Recognition of an ArsR family regulator by a helical minibinder

A protein surface that mixes nonpolar and charged side chains poses a double problem: a partner must cover the oily patches closely, yet compensate any polar group that it strips of water. The site considered here, on an ArsR family transcriptional regulator, is such a surface, formed by several helices and the amino-terminal segment. The binder has 63 residues and presents two helices to it. All structures and changes in binding described here are computed, not measured.

The target sequence, possibly one domain of the protein: MYAVPSSGNATPAFLFKTLADPTRLRLLNLLASGETCVCELTDTLRVVQPKVSRHLAHLKRAGLVETRREGRWMHYRWAQHGDPLVRHVLAGLREWMARDHRMNGERRRRDQVCCRTGRRRTKGISNK

The starting binder: MSEAERLEPFYAMILRHVSAGLRELERRGEITAEQRRRLREEYEGDLEAELRRYGVTADLSEQ

Computed backbone of the complex, before any changes:
Amino acid sequence: MYAVPSSGNATPAFLFKTLADPTRLRLLNLLASGETCVCELTDTLRVVQPKVSRHLAHLKRAGLVETRREGRWMHYRWAQHGDPLVRHVLAGLREWMARDHRMNGERRRRDQVCCRTGRRRTKGISNK
Amino acid sequence: MSEAERLEPFYAMILRHVSAGLRELERRGEITAEQRRRLREEYEGDLEAELRRYGVTADLSEQ
Repeated sequence: MYAVPSSGNATPAFLFKTLADPTRLRLLNLLASGETCVCELTDTLRVVQPKVSRHLAHLKRAGLVETRREGRWMHYRWAQHGDPLVRHVLAGLREWMARDHRMNGERRRRDQVCCRTGRRRTKGISNK
Repeated sequence: MSEAERLEPFYAMILRHVSAGLRELERRGEITAEQRRRLREEYEGDLEAELRRYGVTADLSEQ
């Protein structure tokens, strides 16, 4: 049985408010094709890191993204677990973003940014 | 094309997928029809509030 969230950042209303922010949508777009470190996100969006980090924390609280620590670096990806309503929304977002020329352009720009972790991002990740 | 003109179709798309997800939950017996309607209204109201921040009034009712 689906448990309707009763408080805070787990409610359906919180999910929608989270998705209504243009910067958070751009972050989700950059994460749509794979796990991305915070440095790549800040360089691509040209937004200062504290602001990016606050938006990413909001996305995580809403269940839209998951994290992985690698040394001192934090990586983010679209959630692969949790609330089925959230995952249904993410599937719809993926299709919408694939058709939007501005979103496609930002993902291409992200692909050209060098990761500051000292490791190259794996090439060839696709939406096959 | 203005920011408002881009955001309205996007948010309408998001609301359609929320509605589809809620209907799936109802079909599986995980929520009641009343819960589905109430949740849908909450999502729609919050979307309308965000669109007003951009100067947009939109009809987001299901078609």

Each trial makes substitutions in the template, meaning the best binder so far, which is initially the starting design.

Trial 1. Taken alone, the Y43Q variant is predicted to bind less tightly than the template. Binder Y43, in the second helix, lies against target P12, F16 and L85. Glutamine offers no comparable flat surface, which may be why the variant cannot be placed reliably on the target.

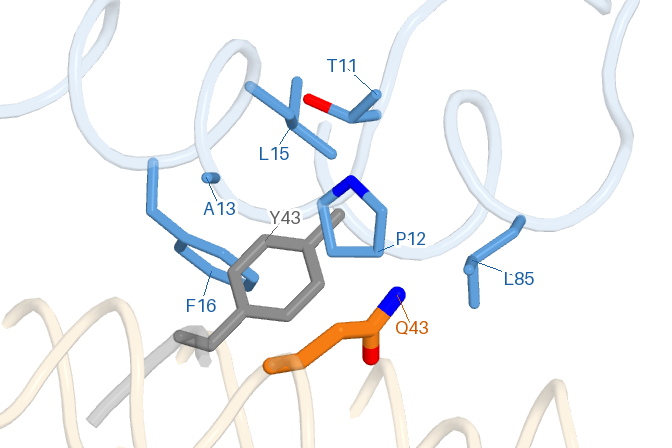
Y43Q beside target P12, F16 and L85, with the old side chain in gray, the new one in orange and target residues in blue. Each close-up shows one of several predicted models, with close polar atoms joined by dashes; only those that persist from model to model count as bonds in the text.

Trial 2. The expectation is that F10E weakens binding. Binder F10, in the first helix, rests on target L25, L93 and W96. The variant has no dependable binding geometry, plausibly because a carboxylate is costly to bury among these nonpolar groups.

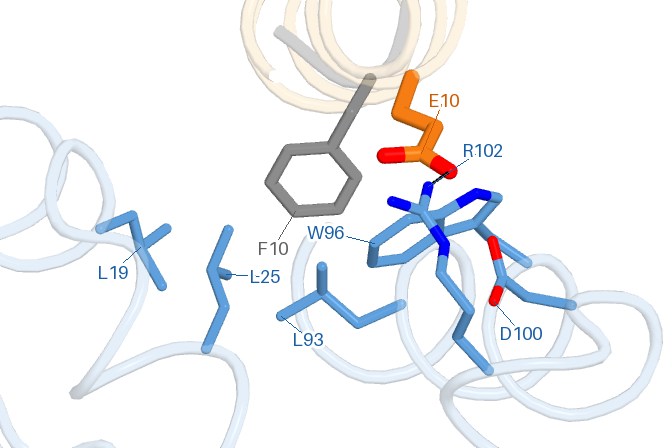
F10E with target L19, L25, L93 and W96.

Trial 3. If G21S is introduced, the computed verdict is impaired binding. Binder G21, in the first helix, only grazes target L85 and H88. Glycine may allow a close approach there, but the serine variant's placement is too uncertain to show a cause.

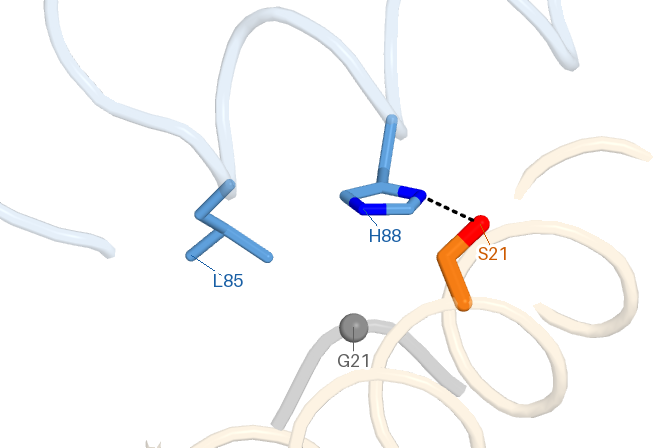
G21S next to target L85 and H88.

Trial 4. Next to the template, the Y43E variant is modelled to bind worse. A negative charge replaces the ring that covers target P12, F16 and L85, and no well-defined complex results. Lost packing and the cost of dehydrating an acid may both contribute.

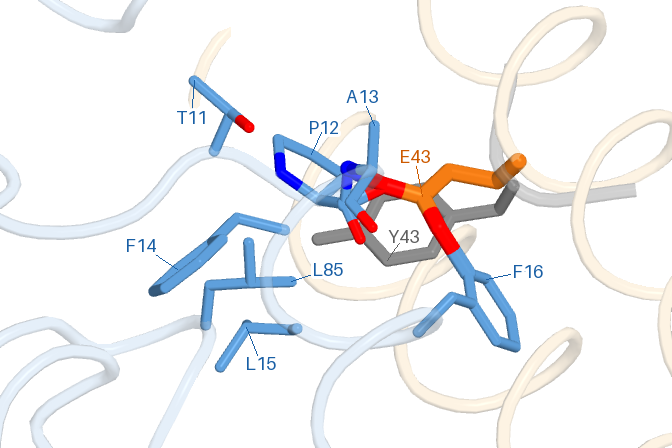
Y43E among target P12, L15, F16 and L85.

Trial 5. Following L22F, predicted affinity falls below that of the template. Binder L22, in the first helix, meets target L85. A larger, rigid ring may fit this leucine pairing poorly, although the variant yields no trustworthy arrangement to inspect.

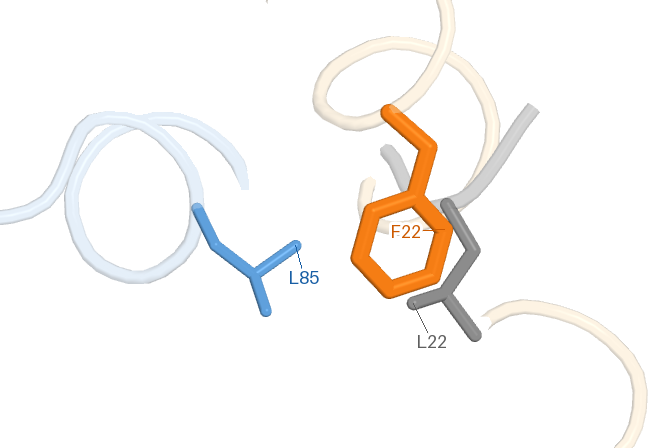
L22F and target L85.

Trial 6. By prediction, the Y43F variant may well bind less tightly than the template. It retains the ring that lies on target P12, F16 and L85, yet its position on the target becomes uncertain. The hydroxyl appears to matter, for a reason these packing contacts do not reveal.

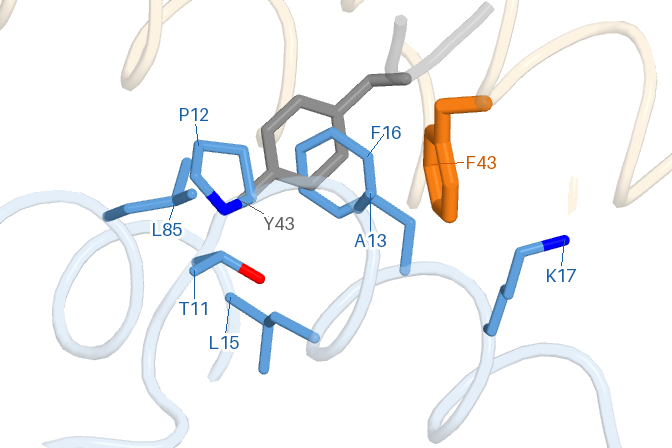
Y43F near target P12, F16 and L85.

Trial 7. Q35I is expected to weaken binding. Binder Q35, in the second helix, only brushes target V4. Isoleucine could in principle pair with valine, but no convincing complex emerges, and so marginal a contact leaves the loss unexplained.

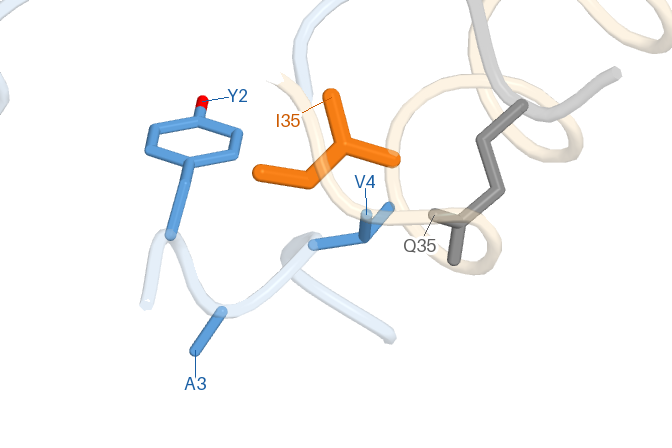
Q35I with target Y2, A3 and V4, the variant superimposed on the template's pose.

Trial 8. With E30Y introduced, the prediction is for impaired binding. Binder E30, in the loop between the helices, leans on target Y2, whereas the variant finds no settled placement. Glutamate may suit this loop better than a bulky ring does. The starting design remains the template.

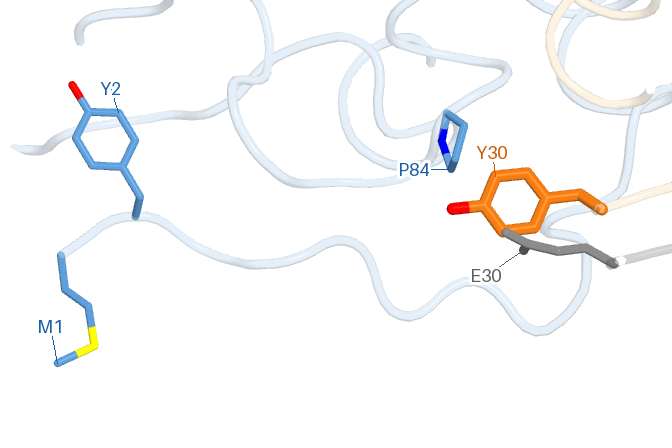
E30Y beside target M1, Y2 and P84.

Trial 9. Compared with the template, the D46A variant is predicted to bind far better. Binder D46, in the second helix, lies against target A13 and F16, while alanine meets P12 and F16. Elsewhere, binder R6 gains a salt bridge to target D100, and binder Y54 a hydrogen bond to the backbone of target A20. Removing a charge from a nonpolar contact probably lowers the cost of shedding water and lets the binder seat better. D46A enters the template.

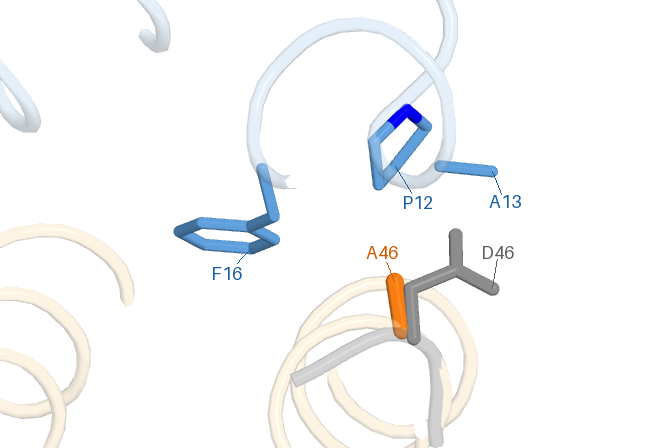
D46A with target P12, A13 and F16, the previous binder superimposed on the new pose.

Trial 10. After I14V and Y43T together, computed affinity drops sharply from the template's. Binder I14, in the first helix, touches target F16, V89 and G92, and binder Y43 covers target P12, F16 and L85. Both substitutions remove bulk around the same phenylalanine, and the binding geometry becomes unreliable. Their shares of the loss cannot be separated.

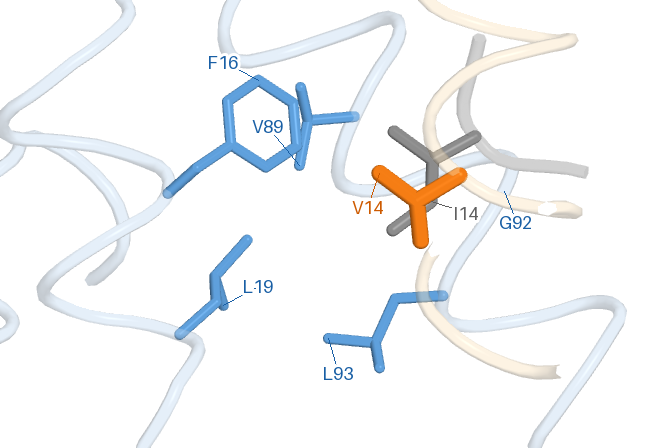
I14V among target F16, V89, G92 and L93.

Trial 11. Taken alone, the V18T variant is predicted to bind far less tightly than the template. Binder V18, in the first helix, lightly touches target L85, H88 and V89, and threonine still grazes L85 and V89. Binder Y11 gains contact with target F16, but binder I14 leaves target G92, and the polar links from binder R6 and Y54 disappear. Since the two side chains are alike in shape, a poorly satisfied hydroxyl may be what shifts the interface.

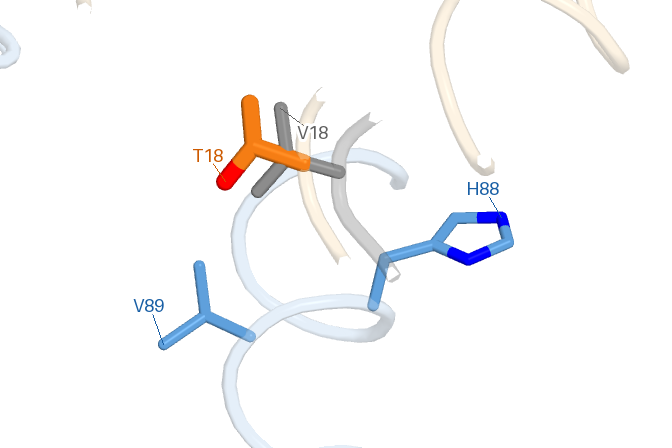
V18T next to target H88 and V89.

Trial 12. The expectation is that I14W greatly weakens binding. The space that isoleucine fills between target F16, V89 and G92 is probably ill shaped for an indole ring, and the variant cannot be positioned with confidence.

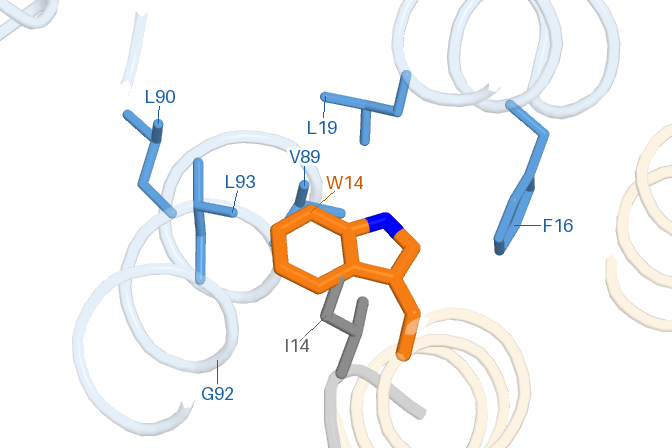
I14W with target F16, V89, G92 and L93.

Trial 13. If G21Y and E30L are introduced together, the computed verdict is severe impairment. Tyrosine lies against target P84, L85 and H88, where glycine made little contact. Leucine, however, gives up the glutamate's hold on target M1 and Y2, and binder L25 parts from target L85. Either substitution could be responsible, and the added packing does not offset the damage.

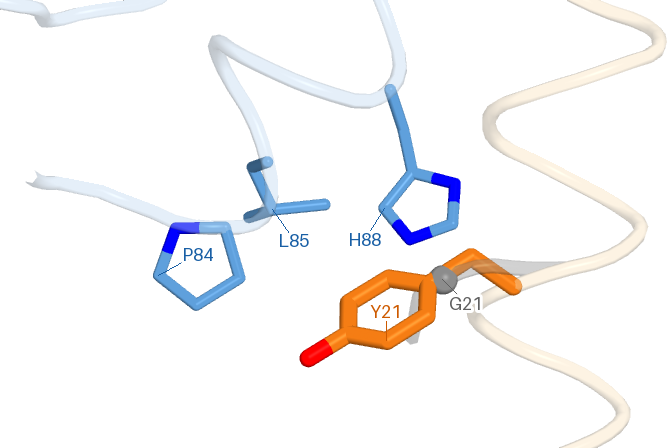
G21Y beside target P84, L85 and H88.

Trial 14. Next to the template, the Y43R variant is modelled to bind far worse. A flexible, charged side chain seems a poor replacement for the ring on target P12, F16 and L85, and no clear binding mode remains.

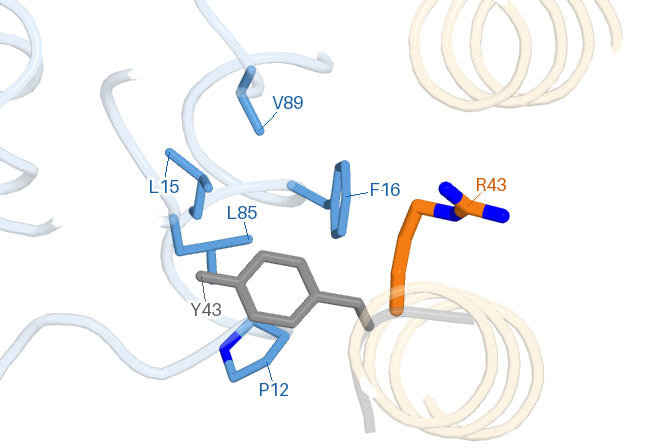
Y43R among target P12, F16, L85 and V89.

Trial 15. Following Y43Q, now in a template carrying D46A, predicted affinity decreases steeply. The ring on target P12, F16 and L85 is again removed, and the complex is again ill defined. The nearby alanine evidently does not make tyrosine dispensable.

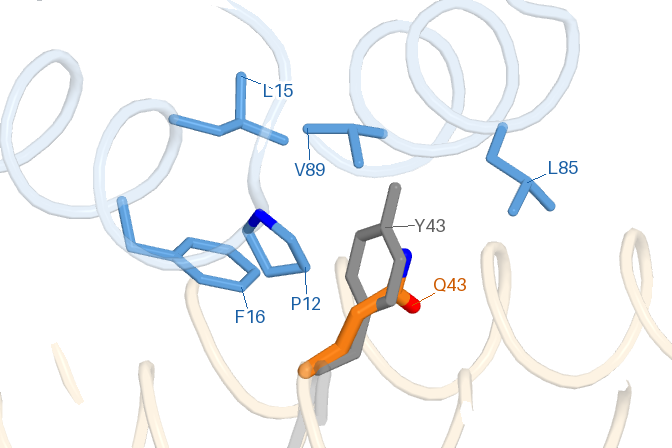
Y43Q with target P12, F16 and L85, the variant overlaid on the template's pose.

Trial 16. On its own, Y43I is predicted to give far looser binding than the template. Isoleucine is nonpolar, like target P12, F16 and L85, yet the variant has no reliable fit. Hydrophobicity alone seems unable to replace tyrosine's reach and shape.

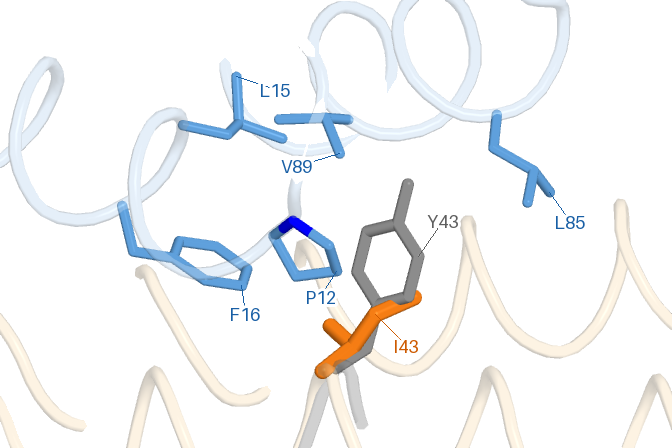
Y43I near target P12, F16 and L85, the variant overlaid on the template's pose.

Trial 17. F10M is expected to strengthen binding greatly. Methionine keeps the phenylalanine's contacts with target L25, L93 and W96 and also reaches L19. Binder L7 now meets target A20, and binder Y11 both rests on target F16 and hydrogen-bonds to its backbone. Salt bridges from binder R6 to target D100 and from binder R16 to target E95 are lost. A flexible nonpolar chain probably follows this pocket better than a rigid ring, without glutamate's burial penalty. F10M joins D46A in the template.

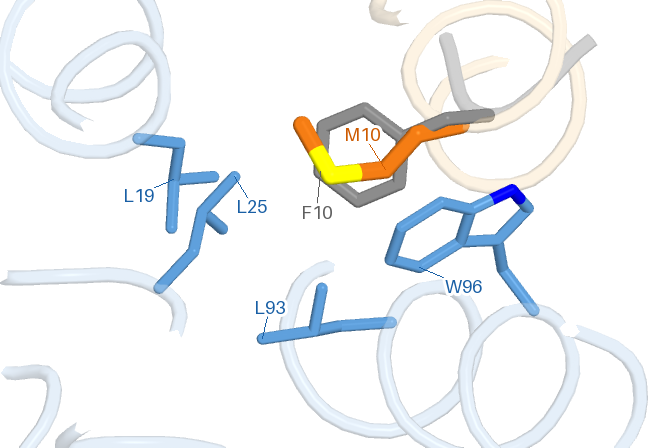
F10M among target L19, L25, L93 and W96.

Trial 18. With M1Q and L47A introduced together, the prediction is for improved binding. At the binder's amino terminus, methionine has no lasting partner, whereas Q1 forms a backbone hydrogen bond with target R102. In the second helix, alanine touches target F16 as leucine did. Binder E3 and R6 gain salt bridges to target R102 and D100 respectively, and binder L15 reaches target F16, while binder V18 loses contact with target V89. The added polar pairing may explain the gain, but neither substitution is tested alone. Both enter the template.

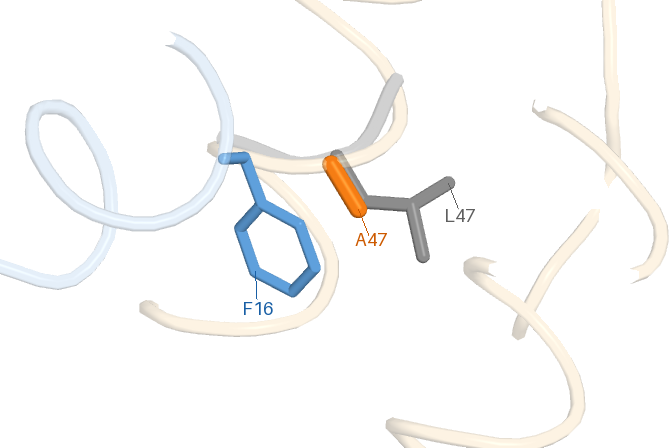
L47A and target F16.

Trial 19. Beside the template, the variant with M13R and I14V is predicted to bind worse. Binder M13, in the first helix, spans target G92, E95, W96 and R99, of which arginine keeps only W96. Valine retains target F16 but exchanges V89 and G92 for L19. Binder Y43 gains target L15, and binder R6 stops packing against target R102. Thinner coverage of the target helix around G92 is a plausible cause, to which either substitution may contribute. Neither is kept.

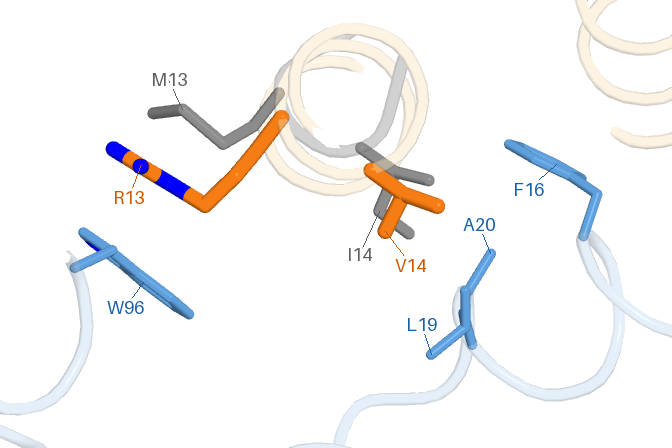
M13R and I14V with target F16, L19, A20 and W96, the template superimposed on the new pose.

The best design carries M1Q, F10M, D46A and L47A. Its interface is modelled with confidence, and it is predicted to bind far better than the starting design.

Its sequence: QSEAERLEPMYAMILRHVSAGLRELERRGEITAEQRRRLREEYEGAAEAELRRYGVTADLSEQ

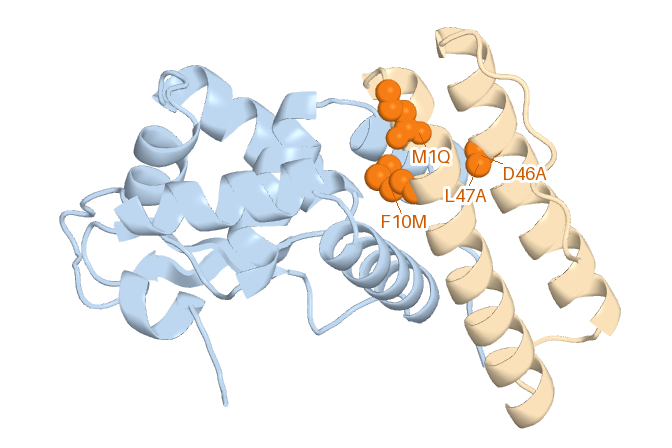
The final complex, with the target in pale blue, the binder in pale orange and side chains that differ from the start as orange spheres.

The predictions favor a binder that surrounds target F16 with closely fitted, largely nonpolar groups. Binder Y11, I14, L15 and Y43 supply the larger surfaces, with alanine preferred to aspartate at position 46 and accommodated at 47. Tyrosine outperforms every replacement tried at 43, including phenylalanine. The pocket of target L19, L25, L93 and W96 is best served by methionine at binder position 10, with binder M13 covering the adjoining helix surface. Charge is favored at the rim, where binder E3 and R6 pair with target R102 and D100, and binder E30 lies along the target's amino terminus.

The predictions disfavor acids at binder positions 10 and 46, either charge at 43, a hydroxyl at 18, and aromatic rings in place of I14, L22 or E30. They also support keeping binder G21 and Q35, a reminder that a residue making little contact is not necessarily free to change.